# A minibinder for a jacalin-type lectin domain

An arginine on a target loop, met by both an aromatic ring and an acidic side chain from the binder, distinguishes this site on the jacalin-type lectin domain-containing protein of Hibiscus syriacus. All structures and binding outcomes described here are computed, not measured.

Target sequence: MSFPEMIKVGPVGNDRSGGEWDEKGNDRIIEIYISYCSYYIASLQFKYVNPQGMQVLSRLHGISNGSHFNVVKLNSSEYLTGVKGKCCFHIESLTFITNAREFGPFGAVNTRSREFNFQFGLNRRFGGFFGHTKNGCLTSIGAYLKTRDE

Starting binder, 80 residues: GNLKSEVSIVFFKNVDGSKEIQINGKDYSLADLQKKIKGKSEKEQIKEMKKFLRKLLKKTRASDRLVDLMVELLLTYLNQ

Predicted structure:
Amino acid sequence: MSFPEMIKVGPVGNDRSGGEWDEKGNDRIIEIYISYCSYYIASLQFKYVNPQGMQVLSRLHGISNGSHFNVVKLNSSEYLTGVKGKCCFHIESLTFITNAREFGPFGAVNTRSREFNFQFGLNRRFGGFFGHTKNGCLTSIGAYLKTRDE
Amino acid sequence: GNLKSEVSIVFFKNVDGSKEIQINGKDYSLADLQKKIKGKSEKEQIKEMKKFLRKLLKKTRASDRLVDLMVELLLTYLNQ
């Protein structure tokens, strides 16, 4: 099995150490589970629809022990068009952007840190997330974009 | 995908307010890139950014589709 040709947006954050995780090809995300606190993202987990049309829960990336927890639920006509946030040595905050609305910010909102912005566009090019975790904290995040329209 | 080629693009806004686009690990001033396309038609902007990216990605052997997507993303960031 081969994936369509893809590029990476990112990663941002620290991708030089920790545990790598990779959701390449898991593009039909319907829910995102986020555990976080006021300083960082503790974990991410995704519910997606596989090629057989079945809902699948991804592995948990990180440790779901933040003081806050939210679920991003996408409507049937919604798809990811971008992600923005703040980062330094780890991912401080995330906001998920769809063709209809934004979800977030989750995590740190009052820090003075570098901002990043992933734009996926309106052609359903999102091809899955990847990143790193270390010490119960999301330390990097990136995304794949498809070079071919589907 | 190509195993050895890491083709990546990301937009940053630094703490001092300066804006950068990082392409394959190299930082480019958003303002400097905007100067290259200022006052040009859409077709001319595509041509300029394709030329820029082809030089940058020469060693990665990027496909035409990959370069076209990178041009689209780059112009999205430059024209926002």

The arginine is target Arg114, and its partners are binder Phe12 and Glu20. The binder's first strand pairs with the target backbone at Lys8, Glu115 and Asn117, while its third helix covers target Ile7, Leu145 and Thr147. Every substitution is made in the best binder so far, called the parent sequence.

1. Threonine stands in place of Arg65, which lies against the like-charged target Arg148, and glutamine in place of Leu69, which contacts target Ile7, Arg125 and Thr147. The prediction flags a loss of affinity, and the parent stays. Thr65 grazes target Asp149, while Gln69 meets target Thr147 and Arg148. Losing nonpolar cover over target Ile7 may outweigh any relief of charge repulsion.

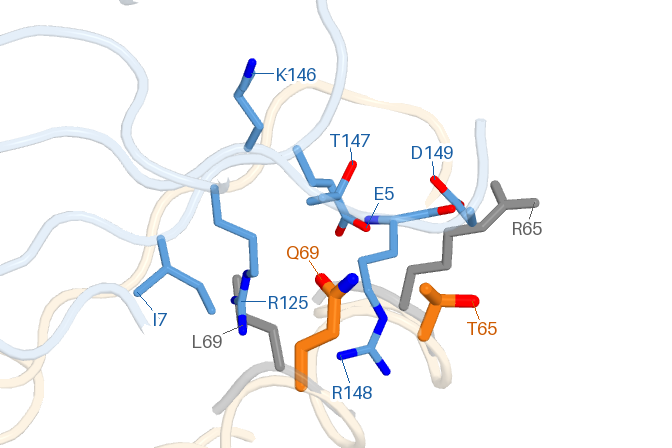
Thr65 and Gln69 near target Ile7, Thr147 and Arg148, with old side chains gray, new ones orange and target residues blue. Here and below, any dashes link polar atoms that lie close in one sampled model; the text follows the consensus of the predictions, so the two can differ.

2. This design has lysine in place of Leu3, which has no steady target contact, and alanine in place of Ser8, which rests against target Lys8. The pair is predicted to strengthen binding and is carried forward. Lys3 remains off the interface, and Ala8 only brushes target Lys8 and Gly10, so the contacts do not explain the gain.

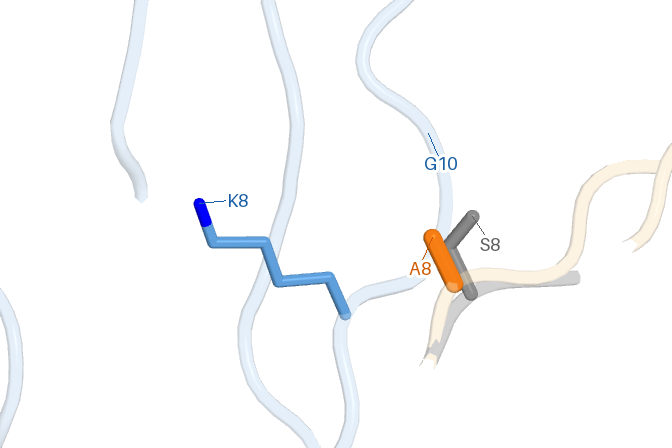
Alanine in place of Ser8, beside target Lys8 and Gly10.

3. Lysine goes in place of Ile46, off the interface in the second helix, and glutamine in place of Leu66, which touches target Glu5 and Ile7. The binder is now expected to bind more readily, and both are kept. Gln66 retains those neighbours, reaches target Thr147 and hydrogen-bonds to the backbone of target Met6. Binder Asp27 and Arg65 gain salt bridges to target Arg114 and Glu5, respectively. This partly polar edge may suit leucine poorly, though neither substitution can be credited alone.

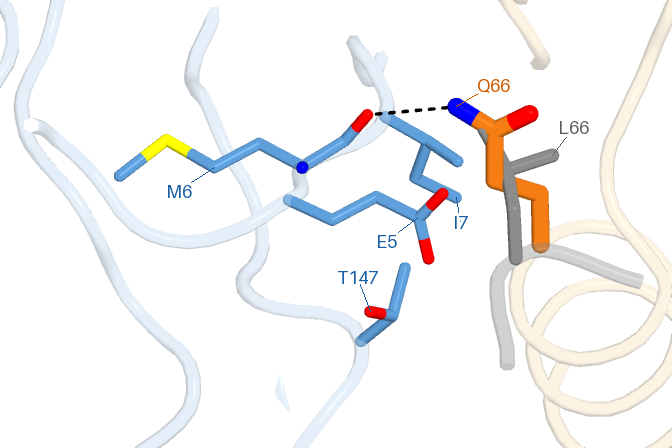
Glutamine in place of Leu66, with target Glu5, Met6, Ile7 and Thr147.

4. Proline stands in place of Val15, a loop residue touching target Arg112, and arginine in place of Gln22, which skims target Pro11 and Arg114. Taken together, they appear binding-neutral in the model, and neither is kept. Pro15 leans on target Arg114, while Arg22 brings a like charge close to it, so small effects may cancel.

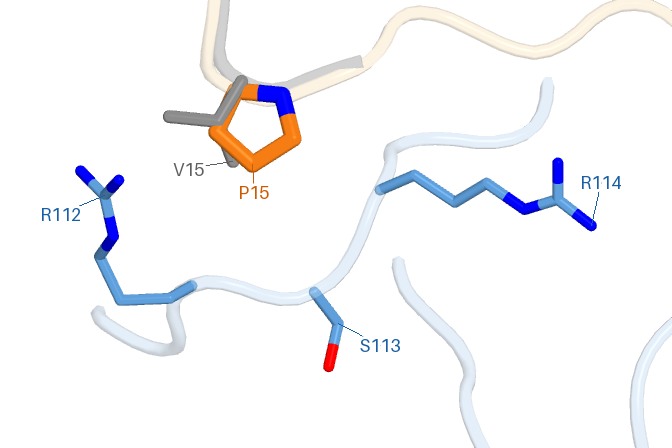
Proline in place of Val15, beside target Arg112, Ser113 and Arg114.

5. Leucine goes in place of Ala8, which brushes target Lys8 and Gly10, and valine in place of Thr76, in faint contact with target Gln119. The prediction flags a large loss of affinity, and the parent stays. The pose shifts, with Leu8 against target Ile7 and Val76 against target Gln119. Target Lys8 now pairs with the backbone at binder positions 8 and 10 instead of 7 and 9, suggesting that the larger side chain pulls the strand out of register.

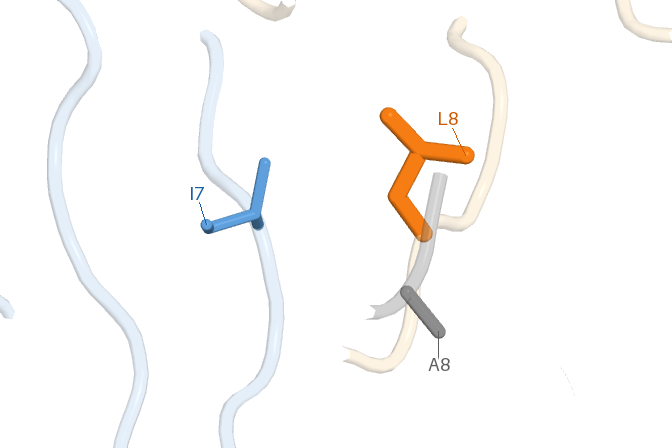
Leucine in place of Ala8 near target Ile7, with the old binder laid onto the new pose.

6. This design has alanine in place of Val10, which contacts target Gly10, Val12 and Phe118, and valine in place of Ile23, which has no steady target contact. The pair strengthens predicted binding and enters the parent sequence. Ala10 only grazes target Gly10 and Val12, and Val23 stays off the interface. Smaller side chains might let the strand settle more comfortably, but the contacts give no clear explanation.

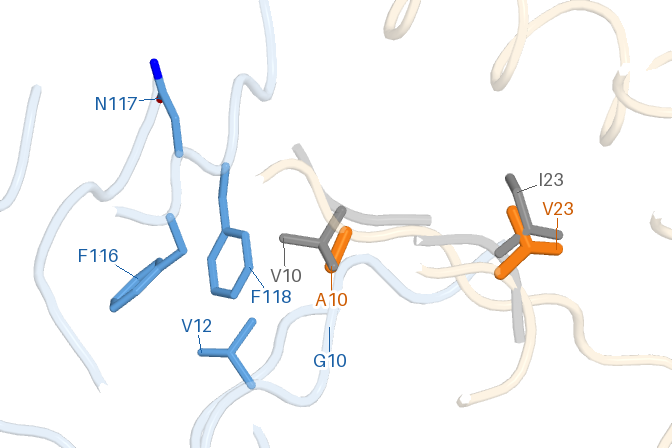
Alanine in place of Val10 and valine in place of Ile23, with target Gly10, Val12 and Phe118.

7. Threonine goes in place of Val15, against target Arg112, and tyrosine in place of Gln66, which engages target Glu5, Met6, Ile7 and Thr147. The binder is expected to bind far less readily, and both are dropped. Thr15 keeps its neighbour, but Tyr66 holds only target Ile7, and binder Val7 and Ile9 lose their backbone bonds to target Lys8. The bulky ring probably pries this end of the interface open.

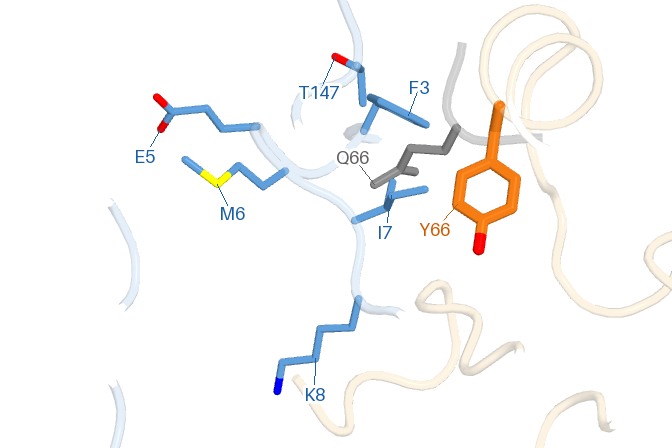
Tyrosine in place of Gln66, near target Glu5, Met6, Ile7 and Lys8.

8. Asparagine stands in place of Glu6, which forms a salt bridge with target Lys8, and tyrosine in place of Arg65, which now rests on target Thr147. Together they appear neutral for computed binding, and the parent stays. Asn6 still touches target Lys8 without the charge pairing, and Tyr65 lies against target Arg148. The salt bridge may be worth little, or the ring may compensate.

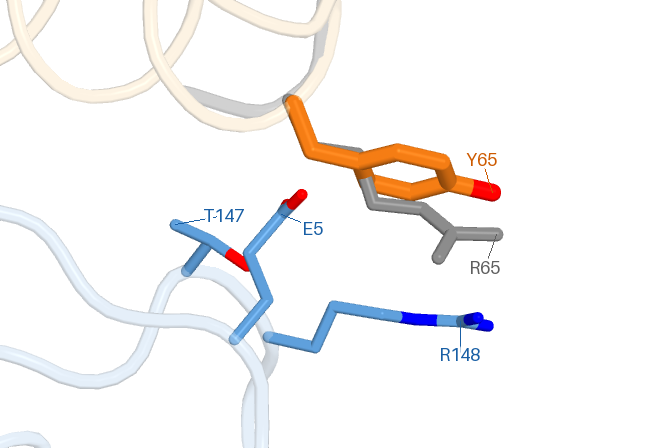
Tyrosine in place of Arg65, with target Glu5, Thr147 and Arg148.

9. Glutamine goes in place of Ile9, whose backbone pairs with target Lys8 and Gly10, and asparagine in place of Phe12, which nestles among target Val12, Arg114 and Phe116. A large affinity loss is predicted, and neither is kept. The binder adopts a different pose in which neither new residue makes steady contact. These hydrophobic side chains likely help seat the strand, though their shares cannot be separated here.

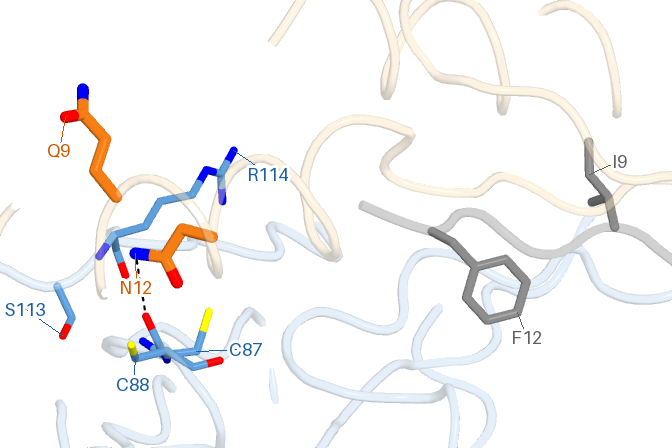
Gln9 and Asn12 with target Cys87, Cys88, Ser113 and Arg114, the old binder laid onto the new pose.

10. This design has glutamate in place of Val7, which touches target Ile7 and pairs with target Lys8, and aspartate in place of Phe12, the ring among target Val12, Arg114 and Phe116. The pair greatly weakens modelled binding and is dropped. Glu7 keeps only its backbone pairing, Asp12 scarcely reaches target Arg114, and the backbone bonds to target Glu115 and Asn117 disappear. Carboxylates are costly to strip of water, which probably makes them poor partners for these nonpolar patches.

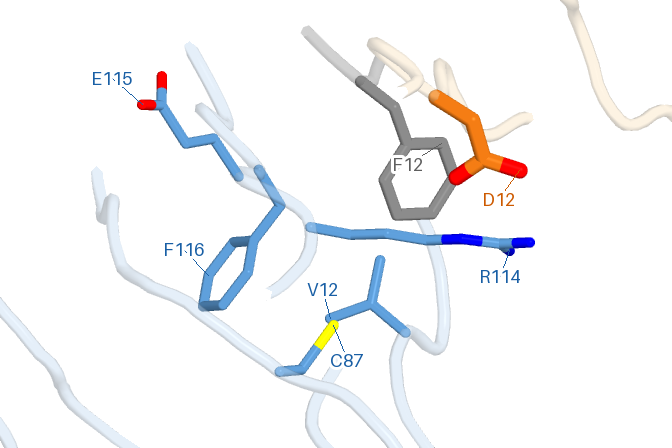
Aspartate in place of Phe12, near target Val12, Arg114 and Phe116.

11. Tyrosine stands in place of Val7, the neighbour of target Ile7, and glutamine in place of Phe12, against target Val12, Arg114 and Phe116. The binder is predicted to bind less readily, and the parent stays. Tyr7 keeps the backbone pairing but loses target Ile7, while Gln12 touches the same residues as the ring did. Glutamine's reach may explain why the loss is milder than with asparagine or aspartate, although the accompanying substitutions differ.

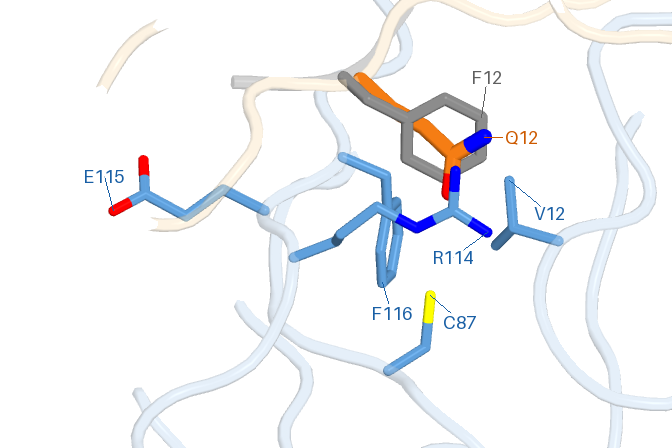
Glutamine in place of Phe12, among target Val12, Arg114 and Phe116.

12. Histidine goes in place of Ser63, which hydrogen-bonds to target Glu5, and tyrosine in place of Arg65, against target Thr147. Together they appear to disfavor binding in the model, and neither is kept. Tyr65 touches target Thr147 and bonds to target Glu5, which His63 hardly reaches, while binder Gln66 loses target Glu5 and Met6. Since Tyr65 is tolerated in design 8, replacing the small serine is the likelier cause.

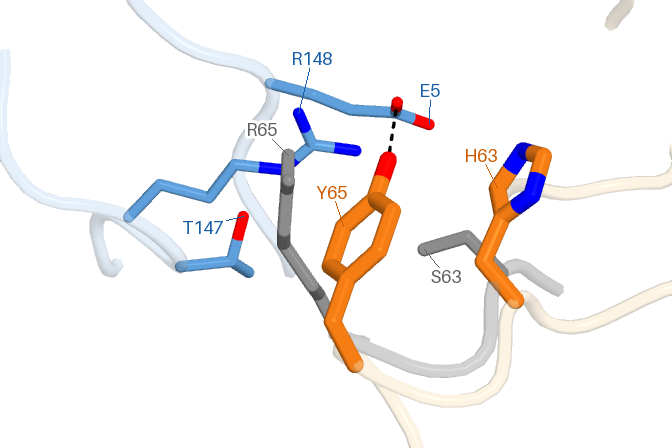
His63 and Tyr65 in place of serine and arginine, with target Glu5, Thr147 and Arg148.

13. Threonine stands in place of Asp27, a salt-bridge partner of target Arg114, and alanine in place of Gln66, which meets target Glu5, Met6, Ile7 and Thr147. The prediction indicates little change in affinity, and the parent stays. Thr27 leaves the target, Ala66 makes only glancing contact, and binder Glu20 also loses its salt bridge. These polar contacts may be dispensable, or offset by gains such as binder Gln22 bonding to the backbone of target Pro11.

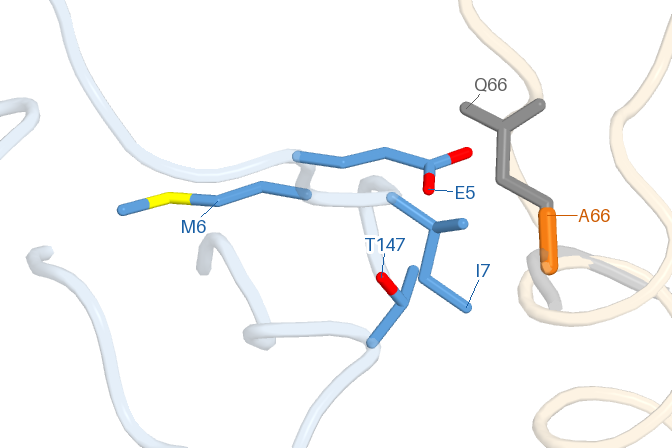
Alanine in place of Gln66, near target Glu5, Met6, Ile7 and Thr147.

14. Lysine goes in place of both Asn2, which has no steady target contact, and Gln66, which bonds to target Met6 amid target Glu5, Ile7 and Thr147. The pair leaves predicted binding about as it is and is not kept. Lys2 stays free, and Lys66 lies along target Glu5 and Ile7. The hydrogen bond again seems optional, and a flexible chain apparently fits where a ring does not.

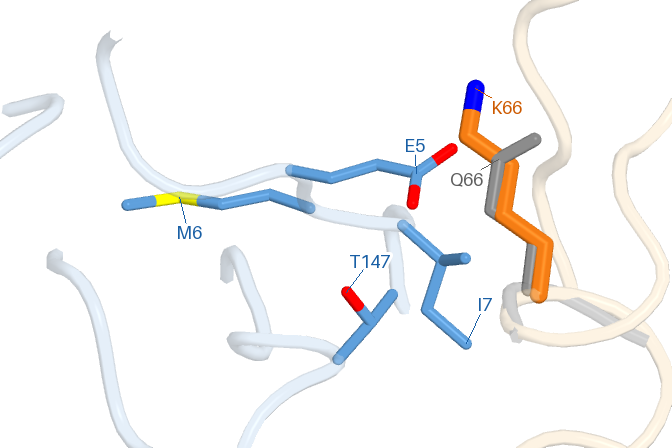
Lysine in place of Gln66, beside target Glu5, Met6, Ile7 and Thr147.

15. This design has leucine in place of Ile9, paired with target Lys8 and Gly10, and glutamine in place of Lys13, which pairs with and leans on target Glu115. The binder is expected to bind much as before, and the parent stays. Both new residues preserve the backbone hydrogen bonds, suggesting that these positions serve the interface chiefly through the main chain.

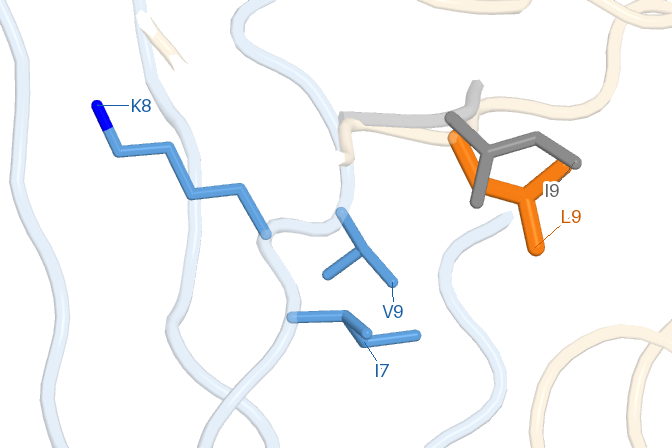
Leucine in place of Ile9, alongside target Ile7, Lys8 and Val9.

16. Tyrosine stands in place of Glu20, salt-bridged to target Arg114, and phenylalanine in place of Leu69, against target Ile7, Arg125 and Thr147. Together they appear to disfavor computed binding, and neither is kept. Phe69 adds contact with target Leu145. Tyr20 hydrogen-bonds to target Arg114, but the salt bridges from binder positions 20 and 27 are gone. Either lost charge pairing or crowding by the ring could be responsible.

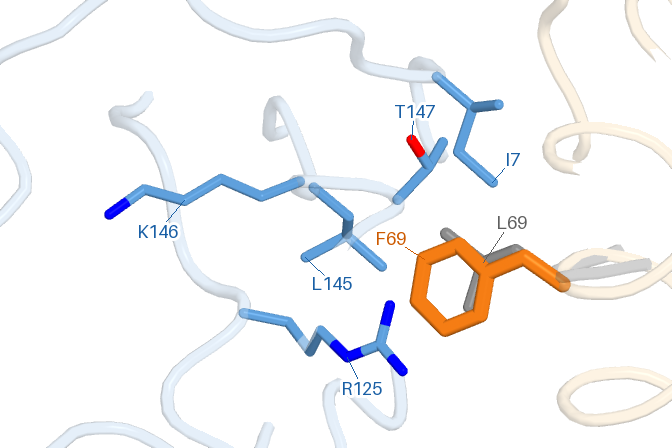
Phenylalanine in place of Leu69, with target Ile7, Arg125, Leu145 and Thr147.

The best binder overall is design 6, which carries Lys3, Ala8, Ala10, Val23, Lys46 and Gln66. It is predicted to bind far better than the starting sequence, and its interface is modelled with confidence.

Final binder: GNKKSEVAIAFFKNVDGSKEIQVNGKDYSLADLQKKIKGKSEKEQKKEMKKFLRKLLKKTRASDRQVDLMVELLLTYLNQ

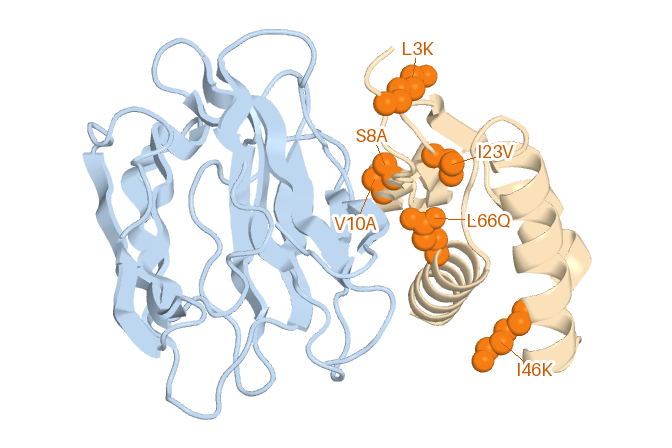
The final complex, with the target pale blue, the binder pale orange and side chains that differ from the start as orange spheres.

The predictions favor a binder strand whose backbone at positions 7, 9, 11 and 13 pairs with target Lys8, Gly10, Asn117 and Glu115. Every large loss comes with disrupted pairing or a changed pose. The preferred strand sets Val7 against target Ile7 and Phe12 among target Val12, Arg114 and Phe116, with an aliphatic residue at position 9 and small ones at 8 and 10.

Around that strand, the predictions favor binder Leu69 over target Ile7, a small hydrogen-bonding Ser63 beside target Glu5, and perhaps acidic residues near target Arg114. Binder position 65 can accommodate arginine or tyrosine, and position 66 glutamine, alanine or lysine. With the caution that all substitutions come in pairs, the changes to avoid are bulk at binder position 8, rings at 63, 66 and possibly 69, and polar or acidic replacements for Val7 and Phe12.